Client: The target is deoxyuridine 5'-triphosphate nucleotidohydrolase from Hamiltosporidium: MTYTIKKIHHDAKVPHRQTSGSAGYDLYTCTSGKIAPETTAFIHTGILLEVPYLTLILPRSGLASKHLIDVSGEYIPPNKLQEIVVCVTNYGKEEFIYNVNDRIAQMVFTFCN

My starting antibody Fv is: VH: QVQLVQSGAEVKKPGSSVKVSCKASGGSISNDLVSWVRQAPGQGLEWMGWILPIVSKTNYAQKFQGRVIITADESSNTAYMELNSLKSEDTAVYYCAKEPESDPSKKVQDPDTYLAIWGQGTMVTVSS VL: DIVLTQTPLSLPVSLGDQASISCRSSQSLENTEGESLLHWYLQKPGQSPKLLIYKVSNRFSGVPDRFSGSGSGTDFTLKISRVEAEDLGVYFCSQVDPYLRVTFGAGTKLELK

The two are predicted to dock like this:
């Protein structure tokens, strides 16, 4: 089995499991920015990923309860190098502010045959 | 060792377009940034943009945004730079250059953005 | 855009002299990991540019040890401890921004007195 992570932004951070018991890998923003209320933004991780698994992009726990932030679920096909971009909608009444290398989503590998 | 060989010199009229090719041998261009850099006679180096062929991602210098199109054909191991709406000030030598070939044993590939491998250059002359 | 200012623009030398070329950037070149993507190239008459130094201080393969690079933040220097005839030409510094876009300095011509 092989995998490839290619950085395309020099502040990109490699996805990391926080603990051995974590369900997935944290995804980090490579830039700072703001998401206005009731708007959607595409937040770049600055990485390309290729793995032999179907990959799901999922919300982090707690982000919705604190900021009313929704992460649109995405499927990334196996065995194709592609940029990981997170689609985020702010349903809150206040701007959502994020900083370089903040955790914005998680990814989970599926081990389907 | 990777080598980059560019197409031959061209003479163009103002308002026309030019497309310069850059063929690699001794290694693949697919997983590495390929940049285009130009140099007007007696002047310095001016970066125009790059392509990452494997995903067809491009990034262009602001000065050339809207006039330059950089493409690649992985099957022929060739990158291309097309510059439209030529003016006399576009007279220059055009180079392709690439970062070092990625180490296939590494799982995480950091951007190596230094241009280690250069083509021989292509003179493009724009005159009435 | 980041601007690189090289000084001097012309550097007349005698063979055997020490030479020093400055490259100053309009903003810090350090990324979040403290690395600066500042590189040096030499273009000899009638030739394509050739890489000399990458990431401030690393000599590229085949570059003699009389070449050294140093600096941090906004100020960078290329030194040649003993100039040889083959060192004559135009030296360019370059930087790479977070989105991997490249800027060159105007060049420094190293030439005989």
């Amino acid at each position: 089995m092989t995998y490839t992570i290619k950085k395309i932004h020099h502040d990109a951070k490699v996805p990391h499991r926080q603990t051995s018991g974590s369900a997935g890998y944290d995804l980090y923003t490579c830039t700072s920015g703001k998401i206005a209320p009731e708007t959607t933004a595409f937040i770049h991780t600055g990485i390309l990923l290729e793995v032999p698994y179907l990959t799901l992009i999922l919300p982090r726990s707690g982000l919705a309860s604190k900021h009313l932030i929704d992460v649109s679920g995405e499927y990334i096909p196996p065995n194709k190098l592609q940029e990981i971009v997170v689609c985020v909608t702010n349903y809150g009444k206040e701007e959502f502010i994020y900083n370089v290398n903040d955790r914005i989503a998680q990814m989970v590998f599926t081990f389907c045959n | 060792q990777v080598q980059l060989v560019q197409s031959g010199a061209e003479v163009k009229k103002p308002g026309s377009s030019v497309k310069v090719s850059c063929k690699a041998s001794g290694g693949s261009i697919s997983n590495d940034l390929v940049s285009w850099v130009r140099q007007a006679p007696g002047q310095g180096l001016e970066w125009m943009g790059w392509i990452l062929p494997i995903v067809s991602k491009t990034n262009y210098a602001q000065k050339f945004q809207g006039r330059v199109i950089i493409t690649a054909d992985e099957s022929s191991n060739t990158a291309y730079m097309e510059l439209n709406s030529l003016k006399s000030e576009d007279t220059a030598v055009y180079y392709c250059a690439k970062e070092p070939e990625s180490d296939p044993s590494k799982k995480v590939q950091d951007p190596d953005t230094y241009l280690a491998i250069w083509g021989q250059g292509t003179m493009v002359t724009v005159s009435s | 855009d980041i601007v690189l200012t090289q000084t001097p623009l012309s550097l007349p030398v005698s063979l055997g002299d020490q030479a020093s070329i400055s490259c100053r950037s309009s903003q810090s070149l350090e990324n979040t990991e403290g690395e600066s993507l500042l590189h040096w190239y030499l273009q000899k008459p009638g030739q394509s540019p050739k890489l000399l130094i990458y990431k401030v201080s690393n000599r590229f393969s085949g570059v003699p040890d009389r070449f050294s690079g140093s600096g941090s933040g906004t100020d960078f220097t290329l030194k040649i401890s003993r100039v040889e005839a083959e060192d004559l030409g135009v030296y360019f510094c370059s930087q790479v921004d977070p989105y991997l876009r490249v800027t060159f300095g105007a060049g420094t011509k190293l030439e005989l007195k």

Where does it sit?

Consultant: Mainly along the target's N-terminal strand and following loop, Tyr3 to Val14, with Leu48, Leu81 and Glu83 alongside. CDR-H3 pairs with the strand, while VL surrounds His10. Antibody residues carry VH or VL and are numbered sequentially along each chain; all others are the target's. Every structure and outcome here is a computational prediction, not an assay result.

Client: What about glutamate in place of VH Asp110, leucine in place of VH Pro111 and proline in place of VH Tyr114?

Consultant: VH Asp110 forms a salt bridge with Lys7, VH Pro111 rests against Lys7 and His10, and VH Tyr114 has no stable contact. The variant outperforms the start in silico and becomes the current lead. Glutamate keeps the bridge and adds packing on Lys7, perhaps through its longer reach. Leucine only grazes the target and the new proline stays clear, but no mutation can be credited alone.

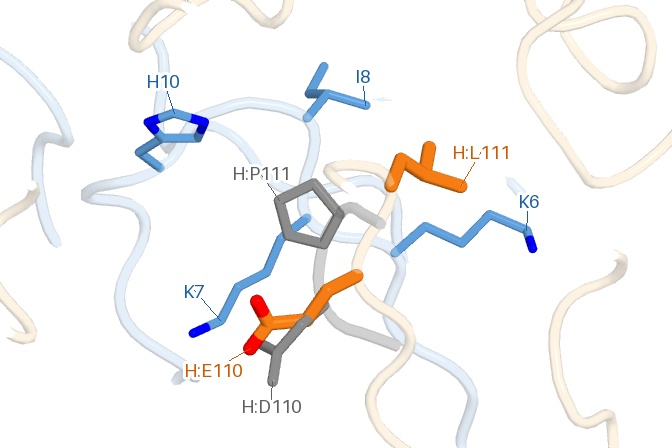
Glutamate at VH 110 and leucine at VH 111 near Lys6, Lys7, Ile8 and His10, with old side chains gray, new ones orange and target residues blue. Each close-up shows one of several predicted models, with close polar atoms joined by dashes; the text goes by what most predictions agree on, which may be fewer bonds.

Client: And leucine in place of VL Asp97, with threonine in place of VL Tyr99?

Consultant: In the current lead, the aspartate brushes His10 and the tyrosine lies against His9 and Thr31. The modelled interface deteriorates sharply. Leucine still only brushes His10, and threonine hardly reaches Ile8 and His9, so losing the broad aromatic ring may be part of the cost.

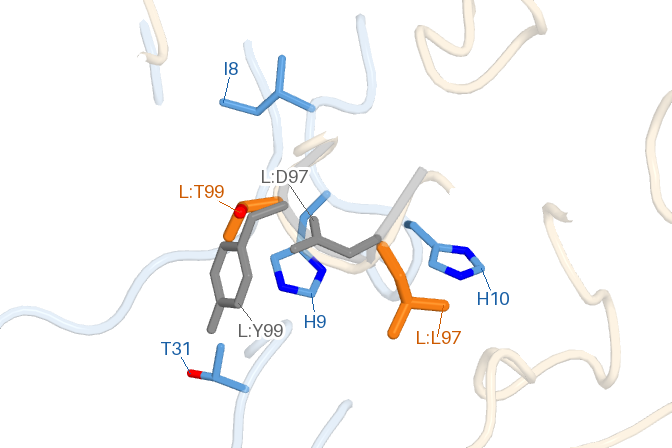
Threonine at VL 99 and leucine at VL 97, with Ile8, His9, His10 and Thr31.

Client: Leucine in place of VH Glu110, and methionine in place of VL Leu100?

Consultant: The glutamate bridges to Lys7, and VL Leu100 packs against Ile8. This variant underperforms the current lead in silico. Methionine extends to His9 and His10, but the new leucine offers Lys7 only packing. The lost charge pair probably matters.

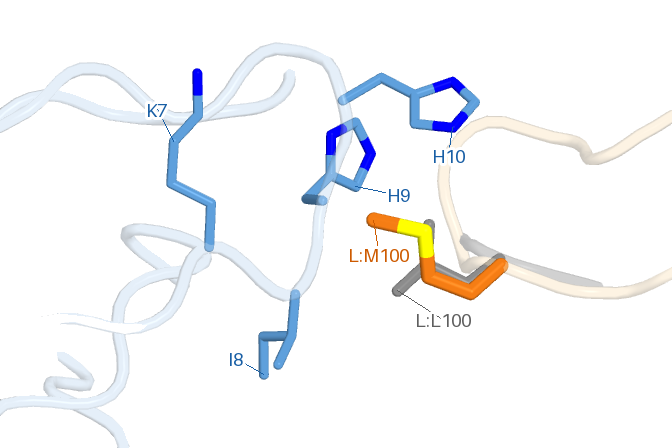
Methionine at VL 100 beside Lys7, Ile8, His9 and His10.

Client: How about proline in place of VH Leu52 and valine in place of VL Pro98?

Consultant: VH Leu52 skims Ile8 and Leu48. VL Pro98 sits against His9 and His10, with a backbone hydrogen bond to the latter. The pair is computed to be highly unfavorable, and no reliable pose emerges. Proline may distort CDR-H2, or branched valine may suit the CDR-L3 turn poorly.

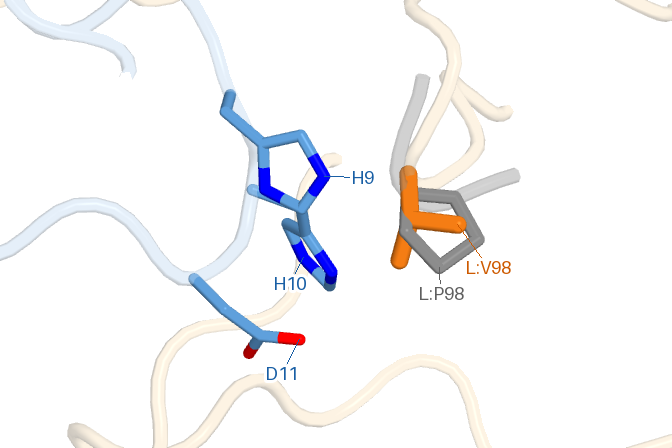
Valine at VL 98 near His9, His10 and Asp11.

Client: Arginine in place of VH Ser102, with phenylalanine in place of VL Leu100?

Consultant: The serine lightly touches Lys6, and the leucine meets Ile8. The modelled interface deteriorates. Phenylalanine adds contact with His9 and His10, but arginine brings a positive charge close to Lys6, where repulsion is plausible.

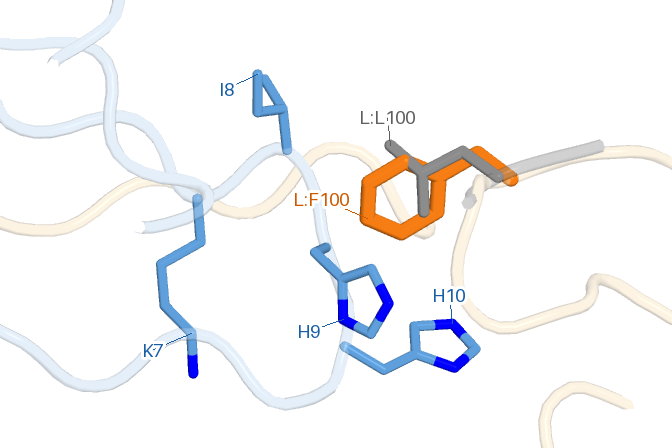
Phenylalanine at VL 100 with Lys7, Ile8, His9 and His10.

Client: Valine in place of VH Gln109, and isoleucine in place of VL Leu100?

Consultant: The glutamine pairs its backbone with Ile5 and Lys7 and also hydrogen-bonds to Lys6; the leucine contacts Ile8. The change is computed to be unfavorable. Backbone pairing and Ile8 packing survive, but valine loses the bond to Lys6, and VH Asn31 lets go of that lysine too. Lys6 seems to prefer polar partners.

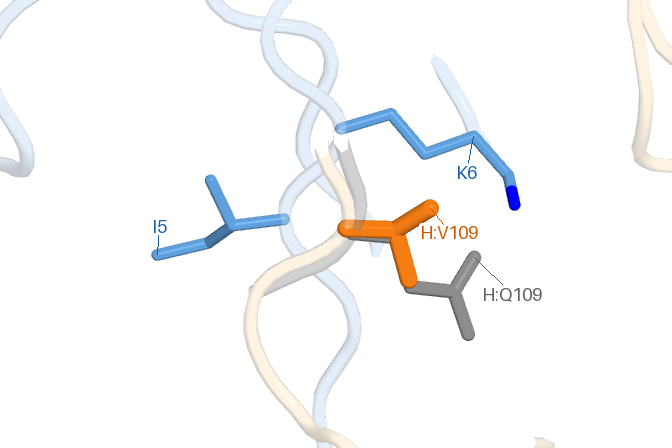
Valine at VH 109 beside Ile5 and Lys6.

Client: What about threonine in place of VH Val108, with aspartate in place of VL Leu37?

Consultant: The valine nestles against Ile5 and Val14, and the leucine against His10. In silico, the variant underperforms. Aspartate gains a hydrogen bond to His10, but threonine makes only glancing contacts. Though shaped like valine, it carries a hydroxyl that likely suits this hydrophobic patch poorly.

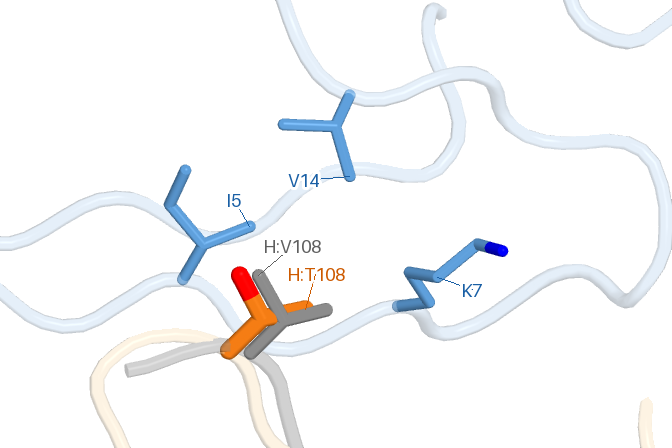
Threonine at VH 108 with Ile5, Lys7 and Val14.

Client: Arginine in place of VH Asp112, together with isoleucine in place of VL Leu100?

Consultant: The aspartate just reaches His10, and the leucine rests on Ile8. The modelled interface deteriorates greatly. Isoleucine keeps the Ile8 contact, arginine finds no lasting partner, and VL Pro98 slips off His9. The earlier isoleucine variant loses less, which casts suspicion on the charge reversal, though the contacts hardly explain so large a drop.

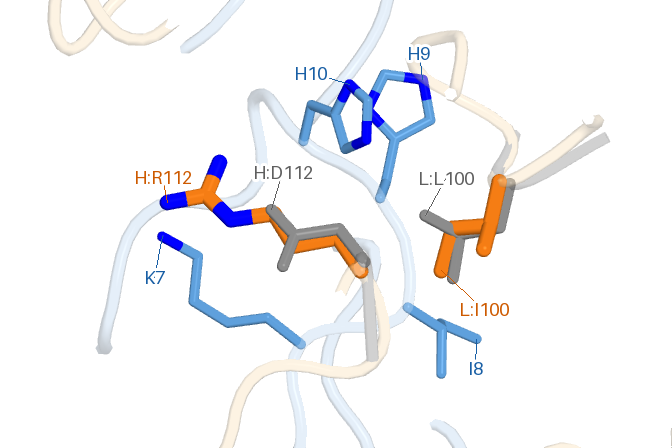
Isoleucine at VL 100 and arginine at VH 112, with Lys7, Ile8, His9 and His10.

Client: Aspartate in place of VH Leu111, and leucine in place of VL Tyr99?

Consultant: VH Leu111 grazes Lys6, Lys7 and Ile8, while the tyrosine covers His9 and Thr31. The variant underperforms badly in silico, with no trustworthy placement on the target. Burying a carboxylate could be costly, and this is another large loss in which the tyrosine ring is removed.

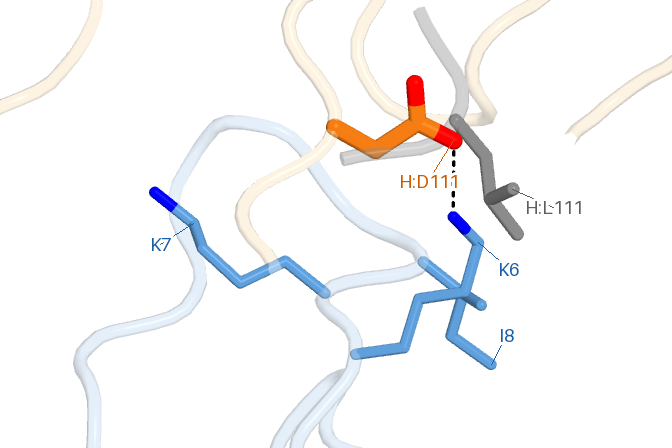
Aspartate at VH 111 near Lys6, Lys7 and Ile8.

Client: Glutamate in place of VL Pro98, with valine in place of VL Leu100?

Consultant: The proline holds His9 and His10, and the leucine Ile8. This is computed to be strongly unfavorable, leaving the pose uncertain. Glutamate may crowd the turn or repel Asp11, and the shorter valine may fall short of Ile8.

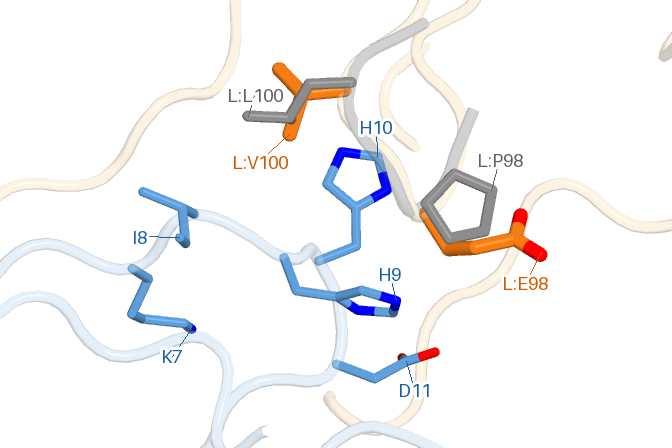
Glutamate at VL 98 and valine at VL 100, with Lys7 through Asp11.

Client: Suppose we put aspartate in place of VL Asn31, leucine in place of VL Asp97 and valine in place of VL Leu100?

Consultant: VL Asn31 leans on His10, VL Asp97 brushes it, and VL Leu100 touches Ile8. The modelled interface deteriorates severely, and no dependable pose remains. Altering so much around the histidine loop may disrupt the fit, but the effects cannot be separated.

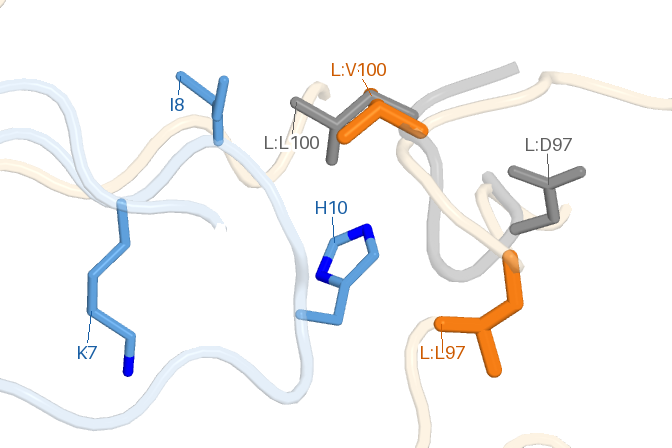
Valine at VL 100 and leucine at VL 97, with Lys7, Ile8 and His10.

Client: Tryptophan in place of VH Asn31, with leucine in place of VL Asp97?

Consultant: The asparagine packs against Lys6 and bonds to it through its backbone; the aspartate is at the edge of His10. The variant underperforms by a wide margin in silico, without a credible pose. Tryptophan may be too bulky here. However, every variant with leucine at VL 97 fares much worse, so the aspartate may support its loop.

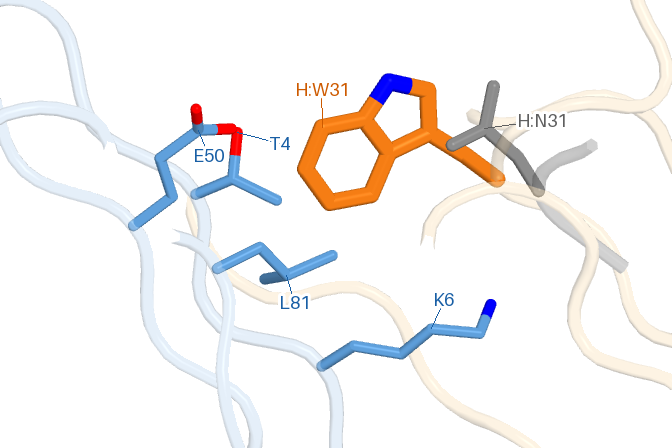
Tryptophan at VH 31 with Thr4, Lys6, Glu50 and Leu81.

Client: Asparagine in place of VH Lys107, and glycine in place of VL Pro98?

Consultant: The lysine lies against Tyr3 and pairs its backbone with Ile5; the proline contacts His9 and His10. The modelled interface improves, making this the current lead. Asparagine preserves the lysine's contacts. Glycine keeps the backbone pairing with His10 and adds hydrogen bonding to His9, while VL Asn31 gains a bond to the His10 backbone. Glycine's flexibility and small size may allow a fit that valine and glutamate do not.

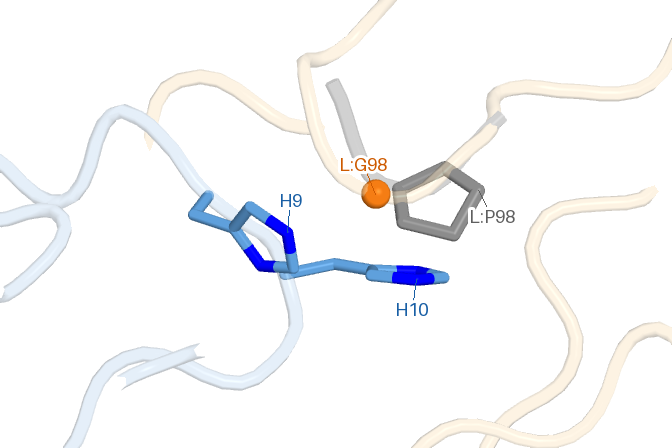
Glycine at VL 98 beside His9 and His10.

Client: Phenylalanine in place of VL Leu38, with serine in place of VL Arg101?

Consultant: Neither original residue contacts the target consistently. The pair is computed to be favorable, and the variant becomes the current lead. The replacements also stay off the target, but VL Tyr99 gains packing on Ile8 and a hydrogen bond to Glu83, and VL Thr32 reaches Asn101. Some contacts go, including the bond from VL Gly98 to His9. The benefit is presumably indirect, through repositioned loops.

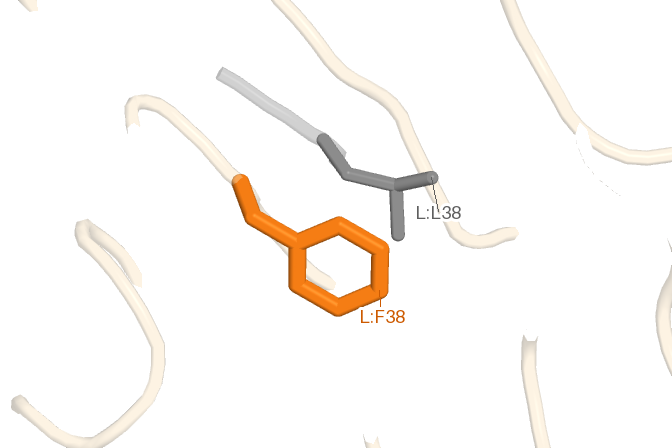
Phenylalanine at VL 38, with no target residue close enough to be drawn.

Client: Lysine in place of VH Asn107, and asparagine in place of VH Thr113?

Consultant: VH Asn107 contacts Tyr3 and the Ile5 backbone, while the threonine has no regular partner. The variant performs about the same in silico, so the current lead stays. Lysine retains those contacts and adds a bond to the Met1 backbone; the new asparagine remains off the target. VH 107 seems to tolerate either residue, perhaps because its backbone does the pairing.

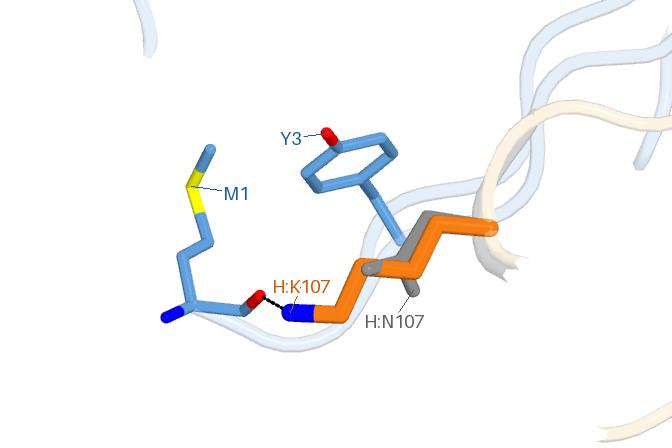
Lysine at VH 107 with Met1 and Tyr3.

Client: Which design comes out best overall?

Consultant: The one carrying VH Asn107, Glu110, Leu111 and Pro114 with VL Phe38, Gly98 and Ser101. It far outperforms the start in silico, and its predicted interface is confident.

Its sequence is: VH: QVQLVQSGAEVKKPGSSVKVSCKASGGSISNDLVSWVRQAPGQGLEWMGWILPIVSKTNYAQKFQGRVIITADESSNTAYMELNSLKSEDTAVYYCAKEPESDPSKNVQELDTPLAIWGQGTMVTVSS VL: DIVLTQTPLSLPVSLGDQASISCRSSQSLENTEGESLFHWYLQKPGQSPKLLIYKVSNRFSGVPDRFSGSGSGTDFTLKISRVEAEDLGVYFCSQVDGYLSVTFGAGTKLELK

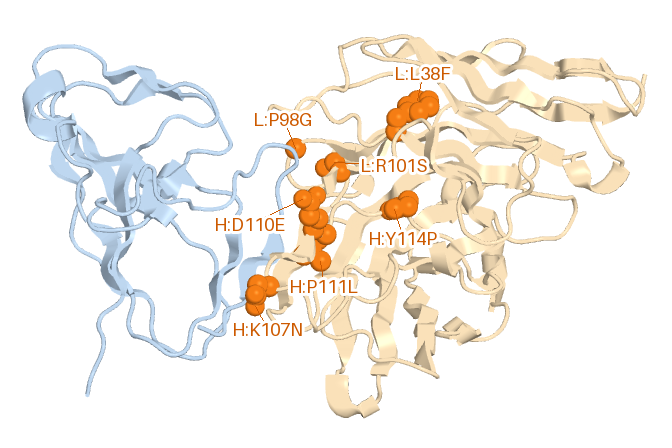
The final complex, with the target pale blue, the binder pale orange and side chains that differ from the start as orange spheres.

Client: So what does this target want from a binder?

Consultant: The predictions favor CDR-H3 backbone pairing with Ile5 and Lys7, supported by hydrophobic valine at VH 108 against Ile5 and Val14, polar glutamine at VH 109 for Lys6, and glutamate at VH 110 for Lys7. VH Lys57 adds a salt bridge to Glu83. Around Ile8, His9 and His10, they favor aspartate at VL 97, tiny glycine at VL 98, aromatic tyrosine at VL 99 and leucine at VL 100.

They disfavor positive charge beside Lys6, removing the acids at VH 110, VH 112 or VL 97, a polar residue at VH 108, and valine or glutamate at VL 98. Because the mutations come in groups, these preferences remain inferences, and extra contacts alone do not ensure better predicted binding.